Side-chain swaps in a minibinder against a LuxR-family regulatory protein

The target, a LuxR-family bacterial regulatory protein from Enhygromyxa salina, possibly a single domain: MRTGELIKRLVDSLERAFRLGEYELQVVHHVLFGRSCGAIAWRLGIRETTVHKHLHRLFAKTRCDSRRELYDLALRLAARDEIVGSFGRTAAA

The starting design, a 94-residue minibinder: DKKEEIIKLLEEVAEFLEQDEEAKVLARMVLSFLENSKGRKISIEILVTVVKIIFEFIKSNEIEVSSKIQKAMNKLKEAAKELGFDLGLDKYIQ

The two are predicted to dock like this:
């Protein structure tokens, strides 16, 4: 399992557990990759203040206070999903 | 106890992986998971599954581990089997 596949599994697990909007999904992908808000803004072609808004909404929805808590949550959910079954859930694109 | 042993060994492996460019993202997540688990109840199933995820990542990316880390990984395999997870760590093919 490569890093990109790992990140996809983590994002899928978060999406399964929470109702994330399109931009929150894109932001969470880059956050899990360890990218700064400035780097995320550059890659998505949006303002850094917009990234902060999406990140704030992401944290509110997931009830996380930090990236560290989001990392913990994402890993716990991915581990839980692996326990529940050997097949993945269909991801909403 | 067995859970505490697994936590300590997993932390050792994750700290090693944090220095690896390919593994540092996973290592960071595992260390966050372990830190947030201090003083809390943690599901044995979740803990062992996190061990599985690390092992799968190391194997898939062919990460070279020191003899010290190999010993820690072997102890993790043994601890997981003693907890009844012989379905877990050896079920993933490469």

The site was largely helical. The target offered nonpolar side chains at L6, L10, L75, A79 and I83, along with its N-terminus and the charged R68, D72, R76 and E82. The binder met this surface with its second and third helices. All structures and binding outcomes described here were computed, and none was measured. Each variant was built on the best design so far, the incumbent, and compared with it.

I42→P changed a binder loop residue that only grazed target R76. The variant was expected to be a stronger binder and became the incumbent. Proline grazed the same arginine, and binder I53 loosened against target A79, so the contacts did not explain the gain. Proline restricts the backbone and may have steadied the loop.

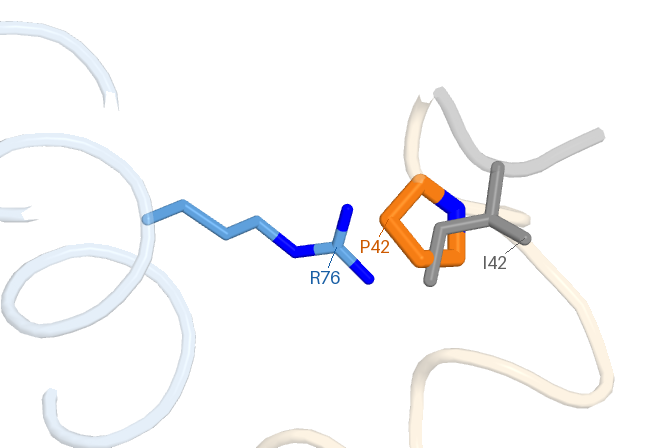
I42→P beside target R76, with the old side chain in gray, the new one in orange and target residues in blue. In every panel, a dashed line is a polar contact in that particular model; some don't hold up in repeat predictions, and the text doesn't count them.

N61→D replaced a third-helix asparagine that hydrogen-bonded to the backbone of target M1. Affinity was expected to stay about the same, and the swap was not kept. Aspartate formed a salt bridge with target R2 instead, and binder I53 regained target A79. One polar contact had apparently been traded for another of similar worth.

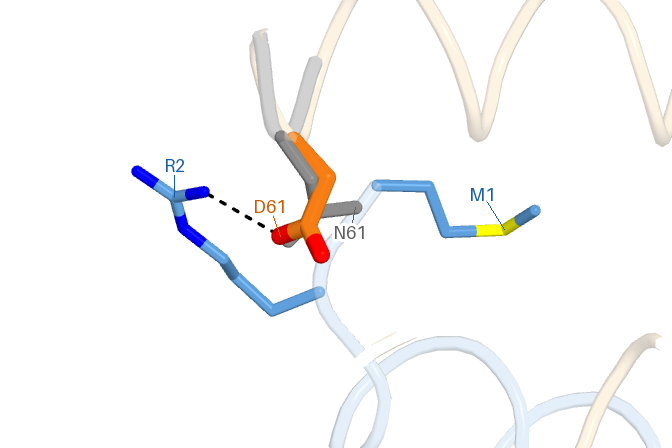
N61→D with target M1 and R2.

In I53→F + N61→D + F85→Y, the binder's isoleucine had lightly touched target M1, L6, R9, L75, A79 and E82, its asparagine had bonded to target M1, and its loop phenylalanine had no steady partner. No appreciable change in affinity was expected, so the incumbent stayed. F53 packed against target M1, L75, A78, A79 and E82, while D61 only brushed the N-terminus and Y85 found no lasting contact. The added packing may have been offset by the lost hydrogen bond.

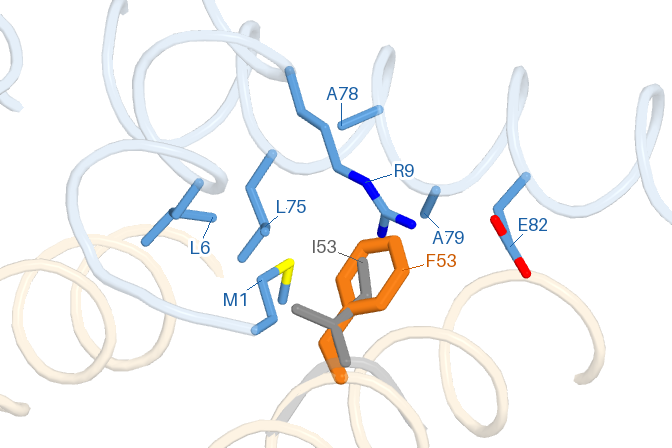
I53→F among target M1, L6, R9, L75, A78, A79 and E82.

R28→E + V30→K + E35→D altered three second-helix residues with faint contacts: R28 to target F33, G34 and Y71, V30 to target L75, and E35 to target R68. This variant was expected to be a much weaker binder and was dropped. It had no reliable placement on the target. A lysine near nonpolar target L75 was one plausible cost, though the swaps could not be separated.

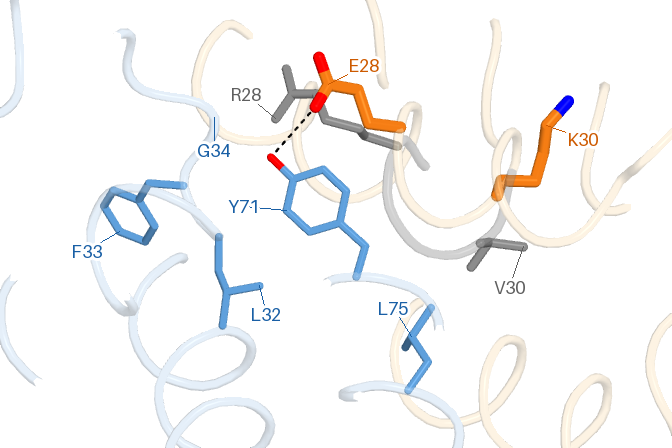
R28→E and V30→K near target L32, F33, G34, Y71 and L75.

I46→E put an acid where the binder's third helix packed against target A79, R80 and I83. The swap was expected to reduce affinity and was not adopted. Glutamate made salt bridges with target R76 and R80, binder E35 paired with target R68, and binder K38 reached target R63 and E69. However, binder N36 and S37 lost their hydrogen bonds to target D72 and R76. Exposed ion pairs seemingly could not repay the loss of those bonds and the nonpolar packing.

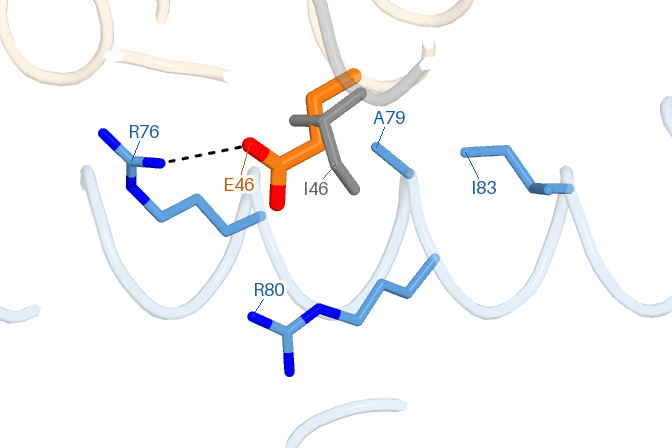
I46→E with target R76, A79, R80 and I83.

V25→R + R28→N + F57→V replaced a valine resting on target T3 and F33, an arginine skimming target F33, G34 and Y71, and a phenylalanine lying against target M1 and T3. A large reduction in affinity was expected, and the incumbent remained. No dependable complex emerged. Charging one nonpolar contact while shrinking another may have undermined the hold near the target's N-terminus.

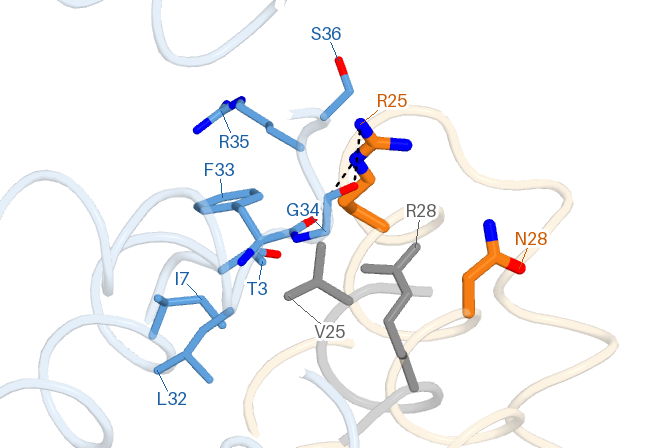
V25→R and R28→N near target T3, I7 and L32 through S36.

V25→H + F33→W + R40→Q also changed the valine against target T3 and F33. Binder F33 had packed on target L75 and R76, and binder R40, in a loop, had made a backbone hydrogen bond with that arginine. The variant, expected to be a far weaker binder, was set aside. Its position on the target was uncertain. Larger rings at two packed positions could have caused crowding, but neither was tested alone.

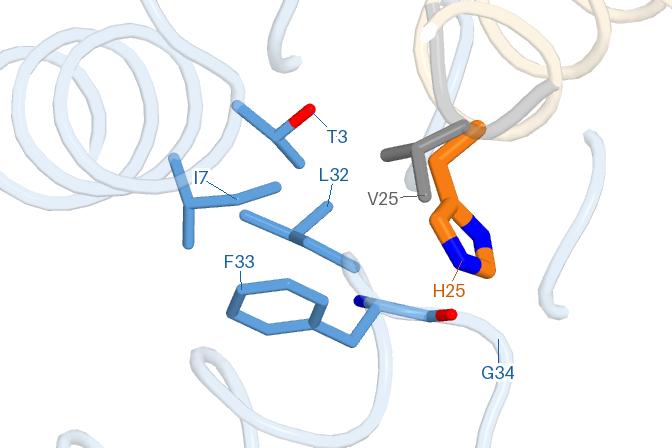
V25→H laid onto the incumbent's pose, with target T3, I7, L32, F33 and G34.

Before E35→K + E56→D + S60→L, binder E35 had brushed target R68, binder E56 had paired with target R9 while lying near the like-charged target E82, and binder S60 had packed against target M1 and bonded to its backbone. The combination was expected to reduce affinity sharply and was discarded. No convincing arrangement was found. Lysine might have repelled target R68, or leucine might have crowded the N-terminus.

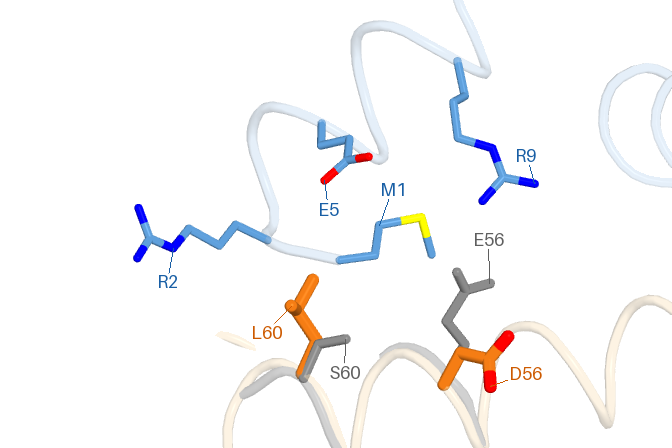
E56→D and S60→L laid onto the incumbent's pose, with target M1, R2, E5 and R9.

R40→T removed the binder's loop arginine, which made a backbone hydrogen bond with target R76 but also brought positive charge close to it. The variant was expected to bind about as well as the incumbent, which was retained. Threonine made only slight contact with target R76. Relief of repulsion may have balanced the lost bond, or neither mattered much.

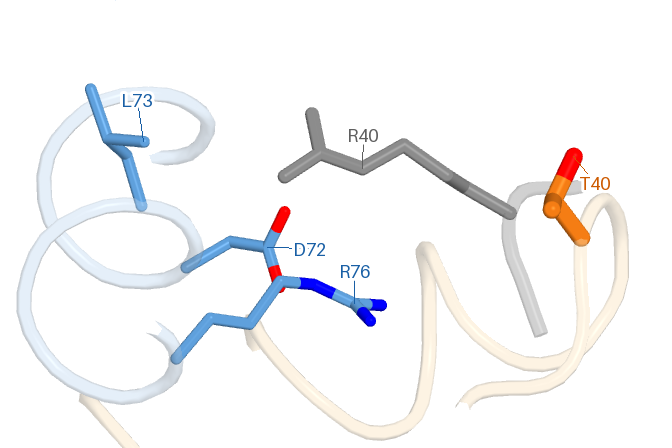
R40→T near target D72, L73 and R76.

S32→W + I46→Y + I53→A enlarged a serine packed against target R68 and an isoleucine on target A79, R80 and I83, and shortened another isoleucine with light contacts around target L75 and A79. A much weaker binder was expected, and the swaps were abandoned. The model gave no trustworthy complex. The aromatic rings may have been too bulky, although the alanine could also have contributed.

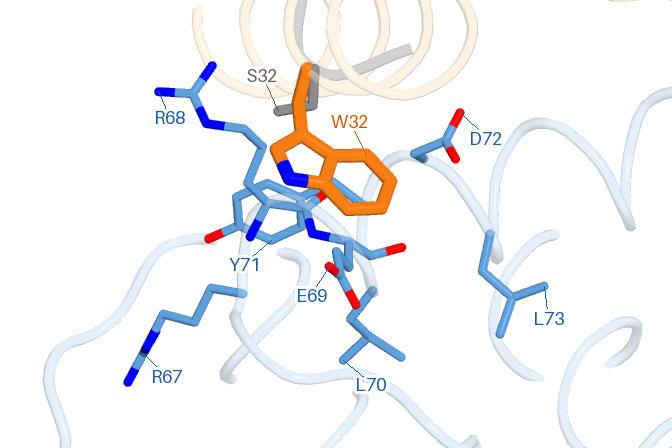
S32→W laid onto the incumbent's pose, with target R67 through L73.

M29→L + E56→Q + S60→G changed a second-helix methionine packed against target L10, L32 and Y71, the glutamate between target R9 and E82, and the serine bonded to target M1. Together the swaps were expected to enhance affinity greatly, and this variant became the incumbent. L29 packed against target L6, L10, Y71 and L75. Q56 formed a backbone-to-backbone hydrogen bond with target M1, while G60 barely met the N-terminus. Binder I53 regained target A79, and binder F57 lost its packing on target M1. Branched leucine may have suited the nonpolar patch better, and neutral glutamine would have removed repulsion from target E82, but no swap could be credited individually.

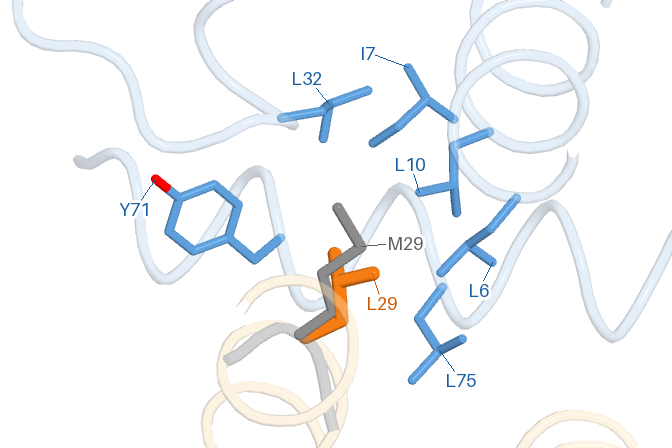
M29→L among target L6, I7, L10, L32, Y71 and L75.

S32→G removed a second-helix side chain that now packed against target R68, Y71 and D72. Glycine was expected to reduce affinity, so serine stayed. Only slight contacts with target R68 and D72 remained, although binder N61 gained a hydrogen bond to target T3. Lost packing and glycine's poor helix propensity were both likely costs.

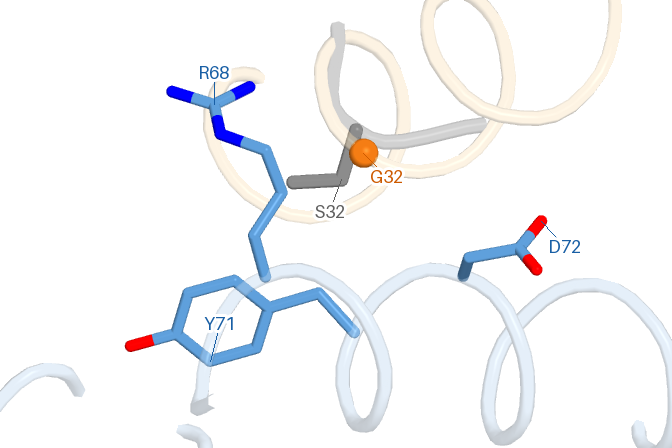
S32→G with target R68, Y71 and D72.

L29→M + F33→Q + N36→K changed the leucine on target L6, L10, Y71 and L75, the phenylalanine on target L75 and R76, and the asparagine bonded to target D72. The result was expected to be a far weaker binder and was not pursued. It lacked a credible binding geometry. Methionine had been compatible with binding in earlier models, so suspicion fell more on the loss of the aromatic ring or the asparagine.

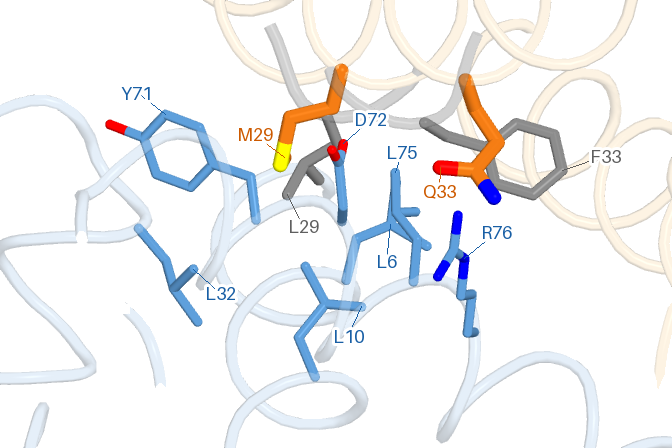
L29→M and F33→Q with target L6, L10, L32, Y71, D72, L75 and R76.

R28→Q + S37→A + I53→F replaced binder residues that packed on target Y71, hydrogen-bonded to target R76 and rested on target A79, respectively. Affinity was expected to fall, and the incumbent stood. Q28 only grazed the tyrosine and A37 had no steady partner, while F53 again packed against target M1, L75, A78, A79 and E82. Binder V25 lost its packing on target F33, as did binder L29 on target L75. The larger ring apparently could not compensate for a looser second helix.

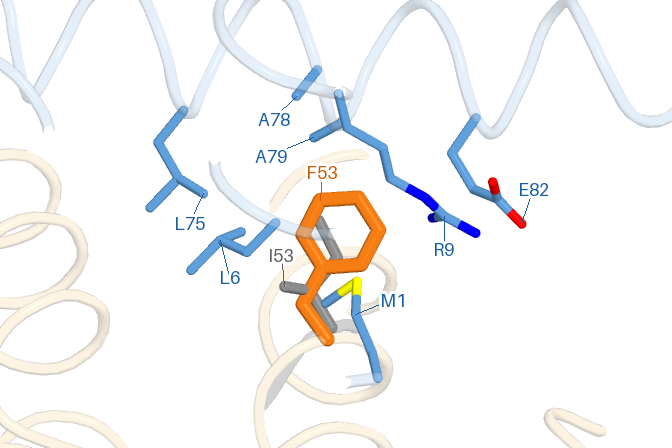
I53→F with target M1, L6, R9, L75, A78, A79 and E82.

S32→E placed a longer, acidic side chain at the serine touching target R68, Y71 and D72. This variant was expected to be a weaker binder and was not kept. Glutamate packed on target R68 and Y71 and formed a salt bridge with the arginine, but the contact with target D72 was lost, as was the packing of binder L29 on target L6. Alongside the glycine result, this suggested a position suited to a small side chain.

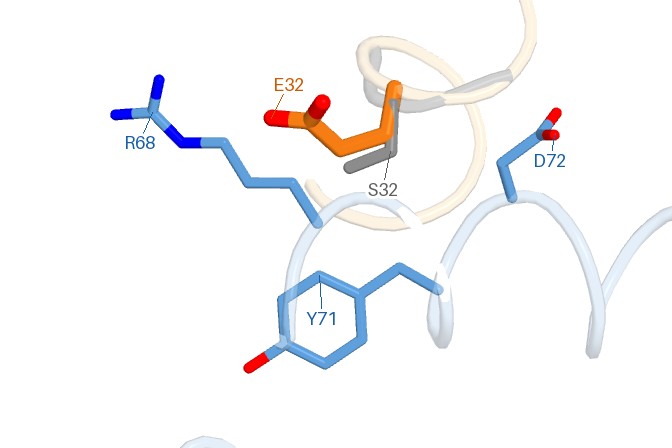
S32→E with target R68, Y71 and D72.

V50→L lengthened a third-helix residue packed against target L75. Though chemically conservative, the swap was expected to reduce affinity severely, and valine was retained. No reliable complex was obtained, perhaps because there was no room for the extra carbon.

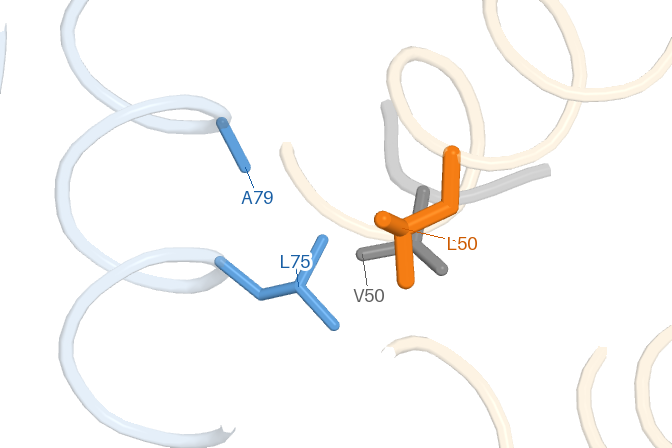
V50→L beside target L75 and A79.

The best design carried M29→L + I42→P + E56→Q + S60→G. It had a confidently modelled interface and was expected to be a much stronger binder than the start.

Its sequence: DKKEEIIKLLEEVAEFLEQDEEAKVLARLVLSFLENSKGRKPSIEILVTVVKIIFQFIKGNEIEVSSKIQKAMNKLKEAAKELGFDLGLDKYIQ

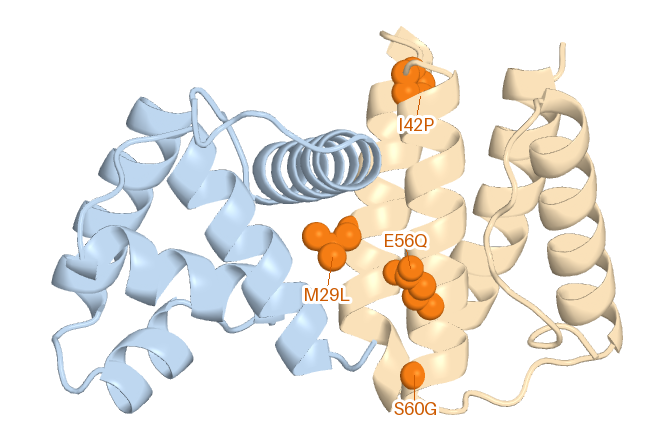
The final complex, with the target in pale blue, the binder in pale orange and the changed side chains as orange spheres.

Overall, the predictions favored closely fitted nonpolar side chains on the binder: leucine at 29 against target L6, L10, Y71 and L75, valine at 50 against target L75, and isoleucine at 46 against target A79, R80 and I83. Binder V25, F33 and F57 extended this packing, though they were changed only in combinations. Around it, the favored design used neutral polar residues, with small S32 against target R68, Y71 and D72, N36 and S37 bonded to target D72 and R76, and Q56 and N61 bonded to the backbone of target M1. Binder K52 paired with target E82. Proline was preferred at loop position 42, and glycine at 60 belonged to the most favorable combination, while positions 40 and 61 tolerated a swap. The predictions argued against added bulk at 50, removing the side chain at 32, and trading packing for salt bridges at 32 or 46.